# Fitting a minibinder to the UPF0225 protein VF_1604

How does a small helical protein hold on to a surface where acidic side chains lie beside aromatic and aliphatic ones? Charged groups give up their water reluctantly, while hydrocarbon rewards a close fit, and a binder has to accommodate both. That was the problem posed by our site on VF_1604, a UPF0225 protein from Vibrionaceae.

The target sequence: MSKSNHCPCGTKKNYSVCCEPIHNNHSLAITPELLMRSRYSAHVKKLVQYIIDTYHPSCNAEEFREGIIDSVELDWRKLKVIASSLSKENANEGFVTFKATYSEDGQLHQLKECSRFVKEDGKWFYIDGDVE

The starting binder, 69 residues long: NRKEEAIELIRKVLQKFGTARVALHKYQIWKENGGKNLSEKDKIIAEAFLFLEKFFSEEEVKEILKRLQ

Predicted complex (target, then binder):
């Protein structure tokens, strides 16, 4: 059975019409959920610069480049988006709750996070998250 | 001071090894599993968190990590 070209982010669309356009043009992630999915698929595709560029500038993500390189080397297996919303008080702030699964040493591990995003200069950026 | 030393240690570790969310998750798994079968990298991460927890509550650690992402 051949493997599909499905986007790693779990939408069941081909990568070429799902996250790939966003990876080539960050501004196409027009919602917090689209940005979060594109950042997850960037981990699977090991697109380190895209991950850095989509952090809000205040995060100083370049200082963490080596850690980001290390994180994309994990065997990311699955993304499940649970919820997404915009702040009622500020439409330039949004939240996405998700579960991500990775495999290490023959075991599956699952983490859950509520990620916070801010819109600045017409683009969404990841800023921080609450890990459960 | 020692609180600042602990924050700087975890910052340096996270600049090199994984992201804050993954590092915290691995540390929590390690604590639940009684400290077994750590790679050298994961041992370095765990030691940094143990140092940090000498001075900060679990909630304070999560807040510190939010600022290091």
């Amino acid at each position: 059975m051949s493997k599909s070209n499905h986007c790693p982010c779990g939408t069941k669309k081909n990568y070429s019409v799902c996250c790939e356009p966003i990876h080539n043009n960050h501004s196409l992630a027009i919602t917090p959920e689209l940005l979060m999915r594109s950042r997850y698929s960037a981990h699977v595709k090991k697109l380190v610069q895209y991950i850095i560029d989509t952090y809000h500038p205040s995060c100083n993500a370049e200082e963490f480049r080596e850690g980001i390189i290390d994180s994309v080397e994990l065997d990311w297996r699955k993304l499940k988006v649970i919820a997404s919303s915009l702040s009622k008080e500020n439409a330039n702030e949004g939240f996405v709750t998700f579960k991500a699964t990775y495999s290490e040493d023959g075991q599956l591990h699952q983490l859950k996070e509520c990620s916070r995003f801010v819109k600045e200069d017409g683009k969404w950026f990841y800023i921080d998250g609450d890990v459960e | 001071n020692r609180k600042e030393e602990a924050i700087e240690l975890i910052r340096k570790v996270l600049q090199k090894f994984g992201t804050a969310r993954v590092a915290l998750h691995k540390y929590q798994i390690w604590k639940e599993n009684g400290g077994k079968n750590l790679s050298e990298k994961d041992k370095i991460i765990a030691e940094a968190f143990l140092f940090l927890e000498k001075f900060f509550s679990e909630e304070e650690v999560k807040e510190i990590l939010k600022r290091l992402q």

Every structure and outcome here came from computation, and none from experiment. Each mutant was built from, and compared with, the best design so far, which I'll call the reference. Substitutions were always in the binder, and the residues named as their contacts belong to the target.

## 1. L14Y and H25L

We began with L14, which lay in helix 1 against the target's F64, and H25, in helix 2, which touched L111 and hydrogen-bonded to the backbone of Q110. Seemingly, the L14Y/H25L mutant's predicted affinity was far lower than the reference's. No reliable pose emerged. Leucine cannot make histidine's hydrogen bond, and tyrosine may have crowded F64, but the two effects could not be separated.

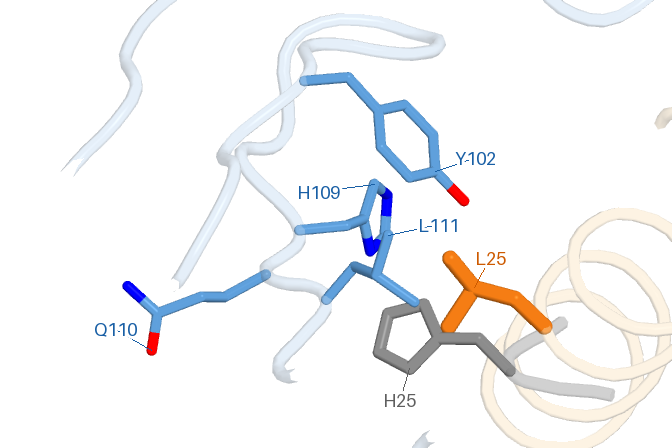
H25L near target Y102, H109, Q110 and L111, with the old side chain gray, the new one orange and target residues blue. Throughout, dashed lines are the polar contacts of just the one model drawn; the text follows the consensus of the predictions, so the two can differ.

## 2. L14V, H25Q, I29T and Q69M

Besides L14 and H25, this mutant altered I29, which grazed the target's H109, and the terminal Q69, which hydrogen-bonded to Y126 and rested on D128. What followed for modelled binding was severe impairment. The binder could not be placed with confidence. Glutamine kept position 25 polar but lacked the ring, one possible cause among several.

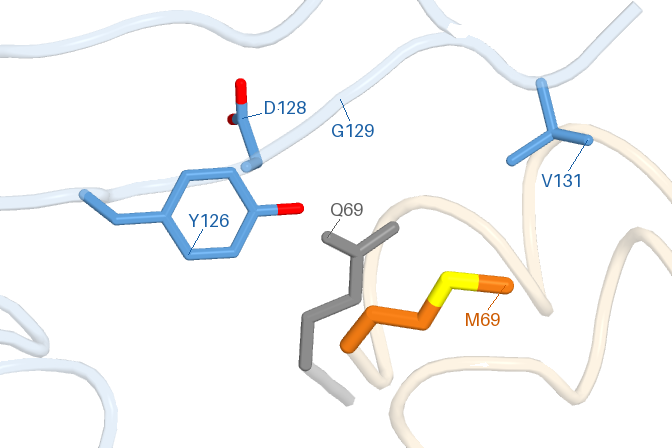
Q69M near target Y126, D128, G129 and V131, with the mutant laid onto the reference pose.

## 3. R11W, K16R, K62R and L68M

These residues all sat at the margins: R11 and L68 brushed the target's F64, K16 brushed E66, G67 and D70, and K62 brushed V131. Following the substitutions, the complex showed greatly impaired predicted binding. It had no trustworthy pose, and such faint original contacts did not explain why.

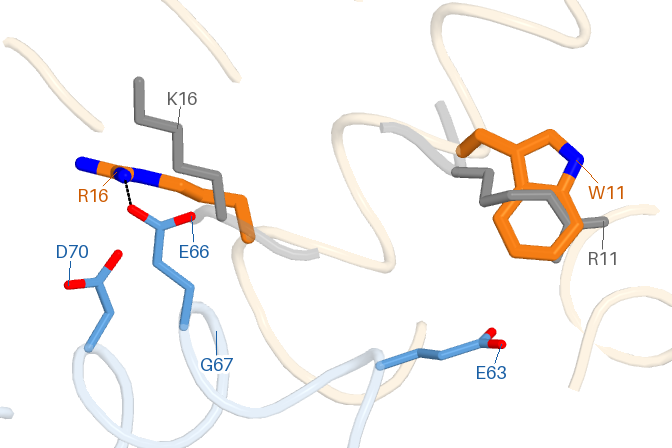
K16R and R11W beside target E63, E66, G67 and D70.

## 4. R21I and K26E

In helix 2, R21 formed a salt bridge with the target's E113, hydrogen-bonded to Y126 and lay against V131, while K26 paired with E104. It seemed from the model that the mutant bound far less strongly than the reference. Its position was unresolved. Both salt bridges had lost their positive partner, and a glutamate facing E104 could have added repulsion.

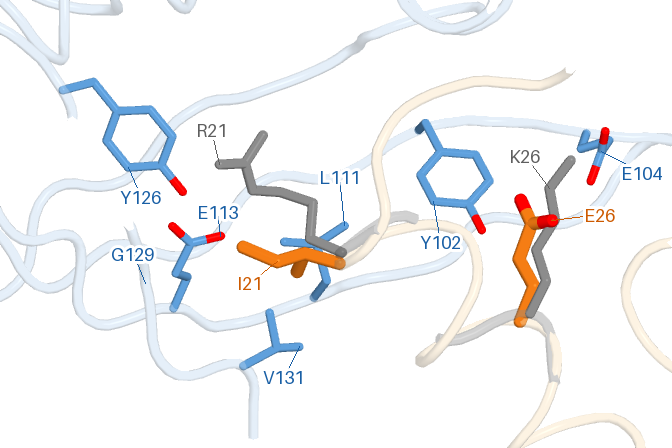
R21I and K26E laid onto the reference pose, near target Y102, E104, E113 and Y126.

## 5. L14V and K41S

Here the leucine against the target's F64 was shortened, and K41, in helix 3, which paired with D70, became serine. The mutant's computed affinity fell far below that of the reference. No dependable arrangement was found. Serine has neither lysine's charge nor its reach, so losing the D70 pairing was a plausible, though unisolated, cause.

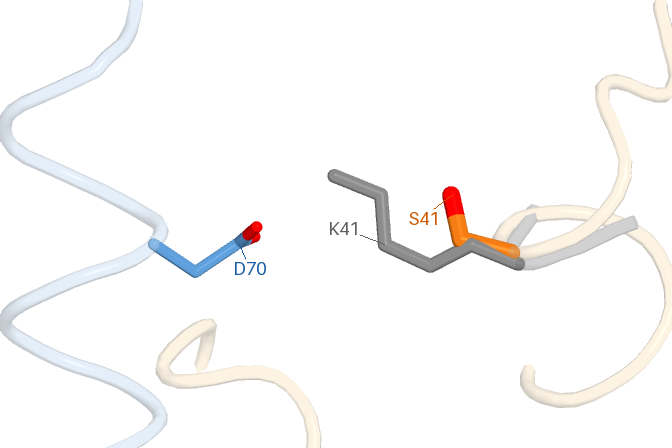
K41S and target D70, with the mutant laid onto the reference pose.

## 6. K26Y and K66W

Aromatic rings replaced K26, the partner of the target's E104, and K66, which reached from helix 4 across D128 to a salt bridge with D130. The consequence for predicted binding was impairment. The pose was uncertain, but neutral rings would presumably be poor replacements for lysines beside these carboxylates.

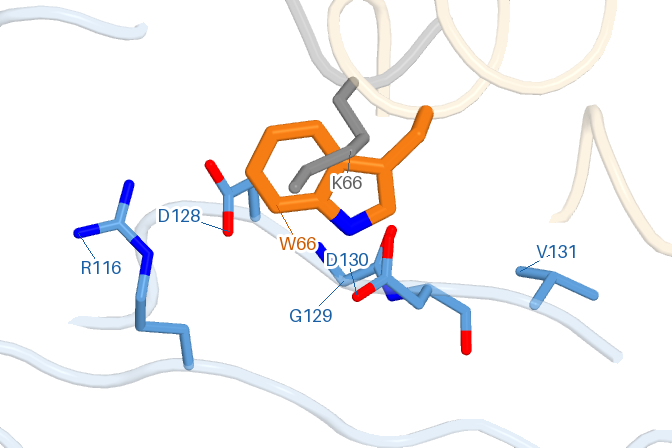
K66W laid onto the reference pose, near target R116, D128, D130 and V131.

## 7. V22F and Q28E

Along helix 2, V22 nestled against the target's L74 and W76, and Q28 just reached E132. Following V22F and Q28E, modelled binding was weaker. The model settled on no clear placement. Phenylalanine may have overfilled the valine's space, or the new glutamate may have been repelled by E132.

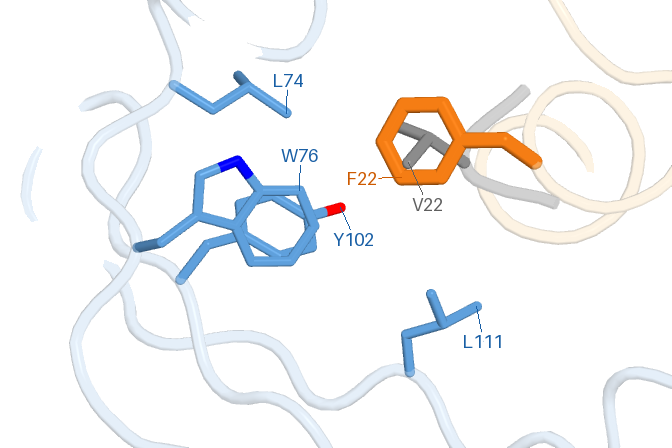
V22F among target L74, W76, Y102 and L111.

## 8. K16A, F17D, K26L and K62G

K16 and the loop residue F17 skimmed the target around G67 and D70, K26 paired with E104, and K62 grazed V131. This mutant was predicted to bind far less strongly than the reference, and it lacked a credible pose. Removing three lysines and adding an aspartate probably suited this acidic surface badly, and glycine could also have loosened helix 4.

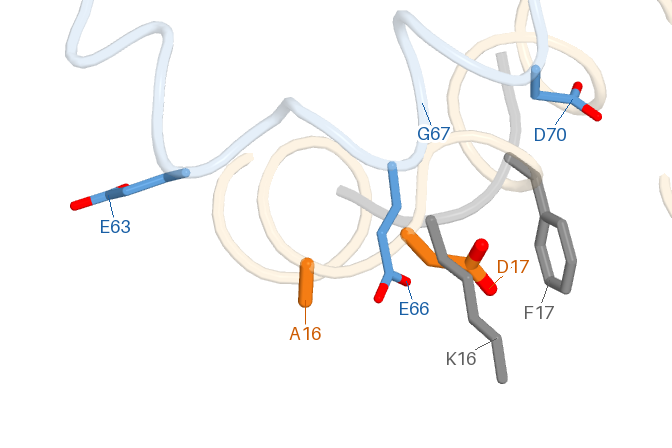
K16A and F17D laid onto the reference pose, beside target E63, E66, G67 and D70.

## 9. H25I, K62Y, K66Y and Q69A

H25 and Q69 made hydrogen bonds to the target's Q110 and Y126, K66 paired with D130, and K62 lay at the edge of V131. Seemingly, the mutant's expected affinity was much lower than the reference's. No firm pose was obtained. Several polar links were given up together, so the cost could not be assigned to any one.

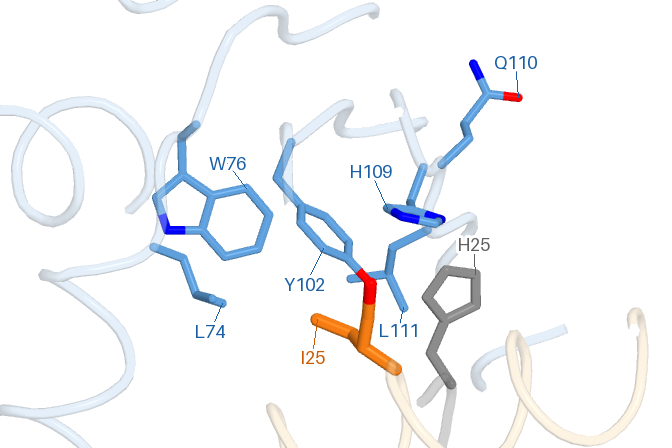
H25I near target W76, Y102, Q110 and L111.

## 10. R21Y

Now take R21 alone, with its salt bridge to the target's E113, its hydrogen bond to Y126 and its contact with V131. What followed R21Y was a large loss of modelled binding. The binder had no convincing placement. This time the cost belonged to one substitution, and a rigid, bulky ring may not have fitted where flexible arginine did.

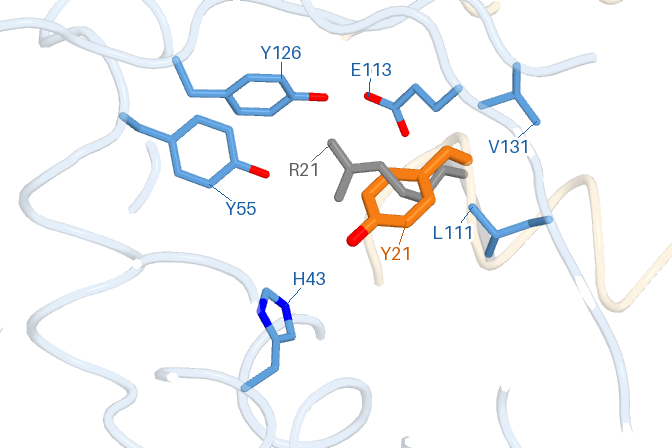
R21Y among target Y55, E113, Y126 and V131.

## 11. I10M

I10, in helix 1, made no lasting contact with the target. Following I10M, the complex showed greatly improved predicted binding, and this mutant became the reference.

The methionine stayed away from the target too. Elsewhere, the binder's H25 gained contact with Y102, while R21 lost its salt bridge to E113 and V22 lost contact with L74. Those exchanges hardly explained so large a gain. Perhaps methionine altered the binder's internal packing and so the way its helices met the target.

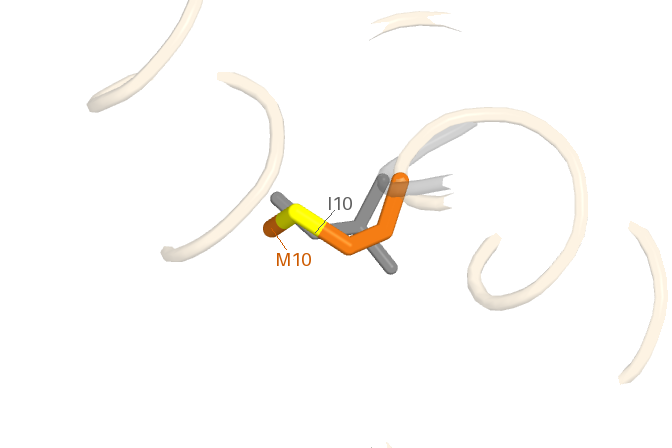
I10M, with no target residue close enough to be drawn.

## 12. Q28L and Q69M

In the new reference, Q28 brushed the target's V131 and E132, and Q69 lay against F64. It seemed from the model that the mutant bound more strongly than the reference, so both substitutions were kept.

L28 only grazed E132, but M69 settled against Y55, F64 and I68. Elsewhere in the binder, G18 gained a backbone hydrogen bond to G67, L24 met V131, and R21 traded packing on Y126 for D128. A flexible, nonpolar methionine plausibly suited that hydrophobic patch, though it was not tested alone and had also appeared in the unsuccessful mutant 2.

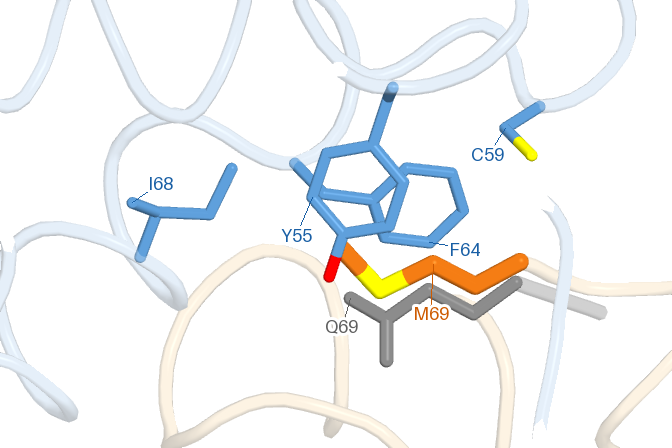
Q69M with target Y55, C59, F64 and I68.

## 13. L50Q

L50, in helix 3, had no persistent target contact. The L50Q mutant's predicted affinity was about the same as the reference's, and the substitution was not kept. Glutamine made no steady contact either. The position apparently tolerated a polar side chain without profiting from it.

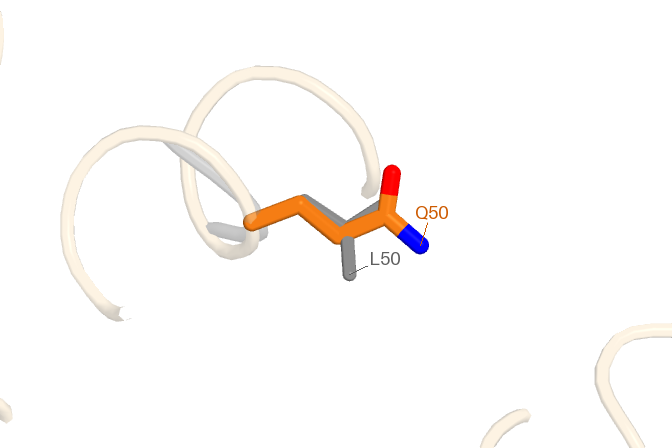
L50Q, with no target residue near enough to show.

## 14. L14I, K16N, R21W and D42N

L14 touched the target's F64, K16 skirted E66, G67 and D70, and D42 sat near the like-charged E104. R21 now lay against E113, D128, G129 and V131, still hydrogen-bonded to Y126. The result for computed binding was severe impairment, with no secure pose. As with tyrosine, a large ring at 21 may have been an obstruction, outweighing any relief from neutralizing D42.

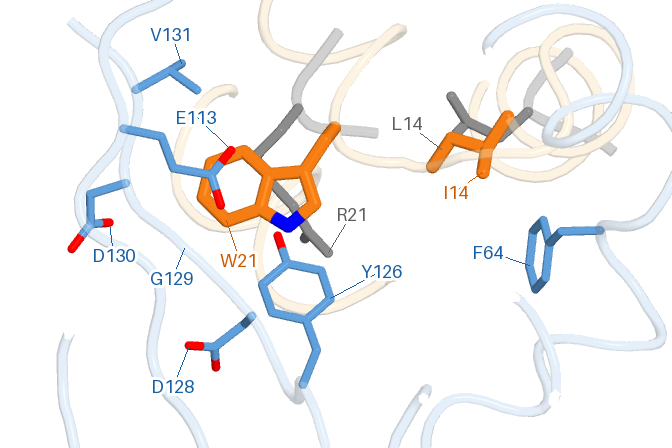
R21W and L14I laid onto the reference pose, near target F64, E113, Y126 and V131.

## 15. L14V, R21S, L24Y and G35F

L14 rested on the target's F64, R21 spanned the area around E113 and Y126, L24 touched V131, and the loop residue G35 had no steady partner. Following these substitutions, the complex showed improved modelled binding, and all four passed into the reference.

V14 kept F64, S21 hydrogen-bonded to E113, Y24 lay on V131, and F35 stayed clear of the target. The binder's M69 exchanged I68 for C59 and A61, D42 no longer sat close to E104, and K41 stopped packing on D70 while keeping the salt bridge. A small hydroxyl at 21 may have satisfied E113 and left room for the tyrosine one turn away, but no substitution could be credited alone. Notice that L14V, present in two earlier losses, was acceptable in this setting.

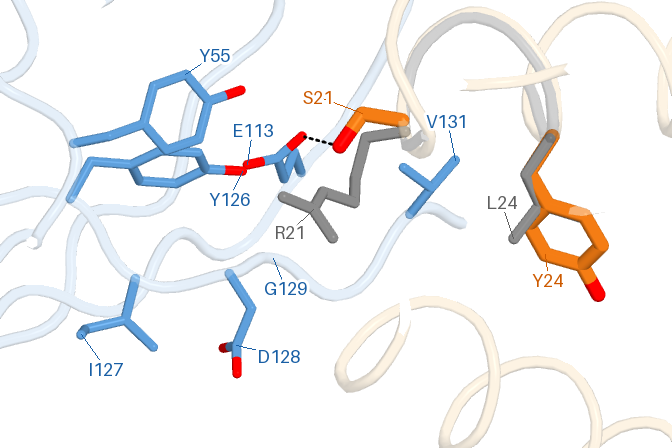
R21S and L24Y near target E113, Y126, D128 and V131.

## 16. K16R and K66E

K16 still only brushed the target's E66, G67 and D70, while K66 lay on D128 and paired with D130. The mutant was predicted to bind far less strongly than the reference.

R16 made the same faint contacts, but the new glutamate put negative charge beside both aspartates. The binder's K62 picked up a salt bridge to D130 and a hydrogen bond to the V131 backbone, evidently without compensating. Repulsion was the likeliest explanation, although K16R had also been part of an earlier loss.

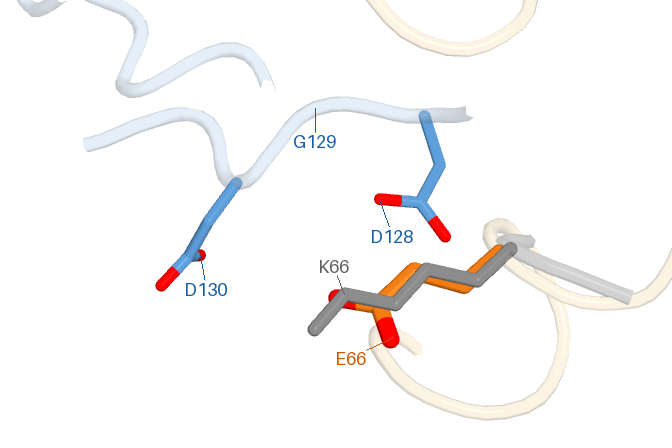
K66E beside target D128, G129 and D130.

## 17. Y24I and H25I

Y24 lay against the target's V131, and H25 now touched Y102 and L111 and hydrogen-bonded to Y102. Seemingly, the mutant's modelled affinity was far below the reference's. No reliable pose remained. Two rings capable of hydrogen bonding had become branched hydrocarbons, which probably fitted less well and could not supply the bond to Y102.

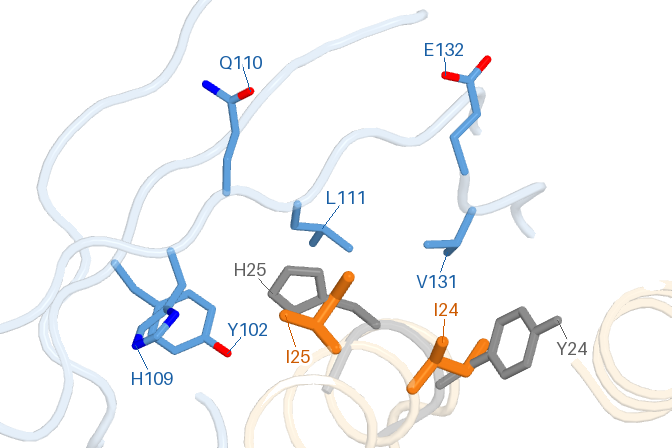
H25I and Y24I near target Y102, L111, V131 and E132.

## 18. G18S and K62L

G18, in the loop after helix 1, used its backbone to hydrogen-bond to the target's G67 and D70, while K62 grazed D130 and V131. What followed for predicted binding was a large impairment.

S18 lost both hydrogen bonds, and L62 merely brushed V131. The binder's K26 left L74 as V22 reached it, and M69 slid from Y55 and C59 toward D128, gaining a backbone hydrogen bond to Y55. Even a small side chain may have disturbed the loop's close approach, though K62L could have contributed.

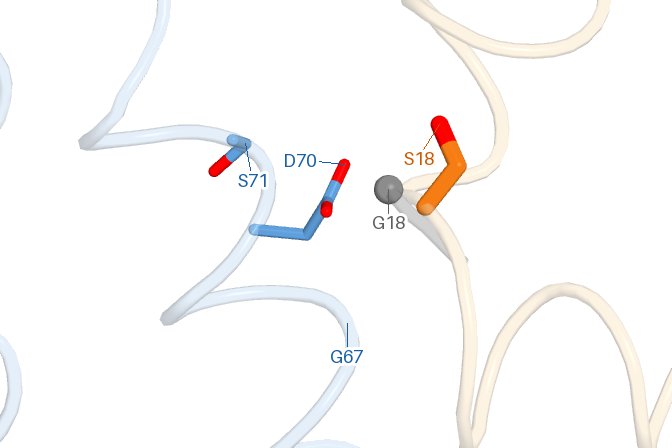
G18S beside target G67, D70 and S71.

## 19. G18P, T19A, K26R and M69Q

G18 held the target's G67 and D70, T19 touched I68, K26 lay along L74 and Y102 to reach E104, and M69 sat among Y55, C59, A61 and F64. Following the substitutions, computed binding was greatly impaired, and the binder could not be confidently positioned. Proline lacks a backbone NH and restricts the loop, while glutamine would be less at home in the methionine's nonpolar patch. Either could have mattered.

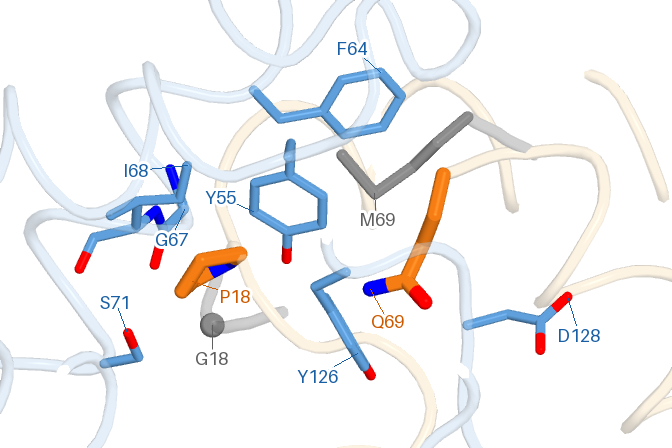
G18P and M69Q laid onto the reference pose, near target Y55, F64, G67 and I68.

## What this target wants from a binder

The best design was mutant 15, carrying I10M, L14V, R21S, L24Y, Q28L, G35F and Q69M. It was predicted to bind far better than the start, with a confidently modelled interface.

Its sequence: NRKEEAIELMRKVVQKFGTASVAYHKYLIWKENGFKNLSEKDKIIAEAFLFLEKFFSEEEVKEILKRLM

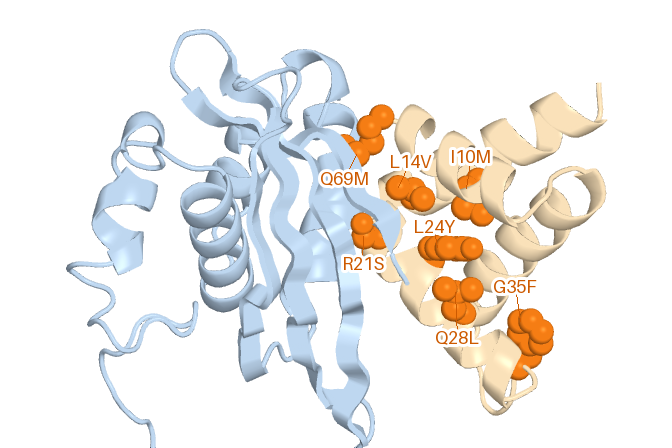
The final complex, with the target pale blue, the binder pale orange and side chains that differ from the start as orange spheres.

The predictions favored modest nonpolar side chains on the target's hydrophobic patches: binder V14 on F64, V22 on W76, and M69 among Y55, C59, A61 and F64. Between helices 1 and 2, they favored glycine at 18, its backbone bonded to G67 and D70, with Q15 and T19 making contacts on either side. Along helix 2, they favored a small hydrogen-bonding residue at 21 for E113, tyrosine at 24 over V131, and histidine at 25 against Y102 and L111. Lysines at binder positions 26, 41 and 66 answered the target's E104, D70 and D130.

What fared badly in the models was a large ring at 21, an acid at 26 or 66, or any tested replacement of G18 or H25. Most of that evidence came from combined substitutions, so it was suggestive for individual positions. The one isolated gain, I10M, lay off the interface, so the predictions also favored attention to residues that never touch the target.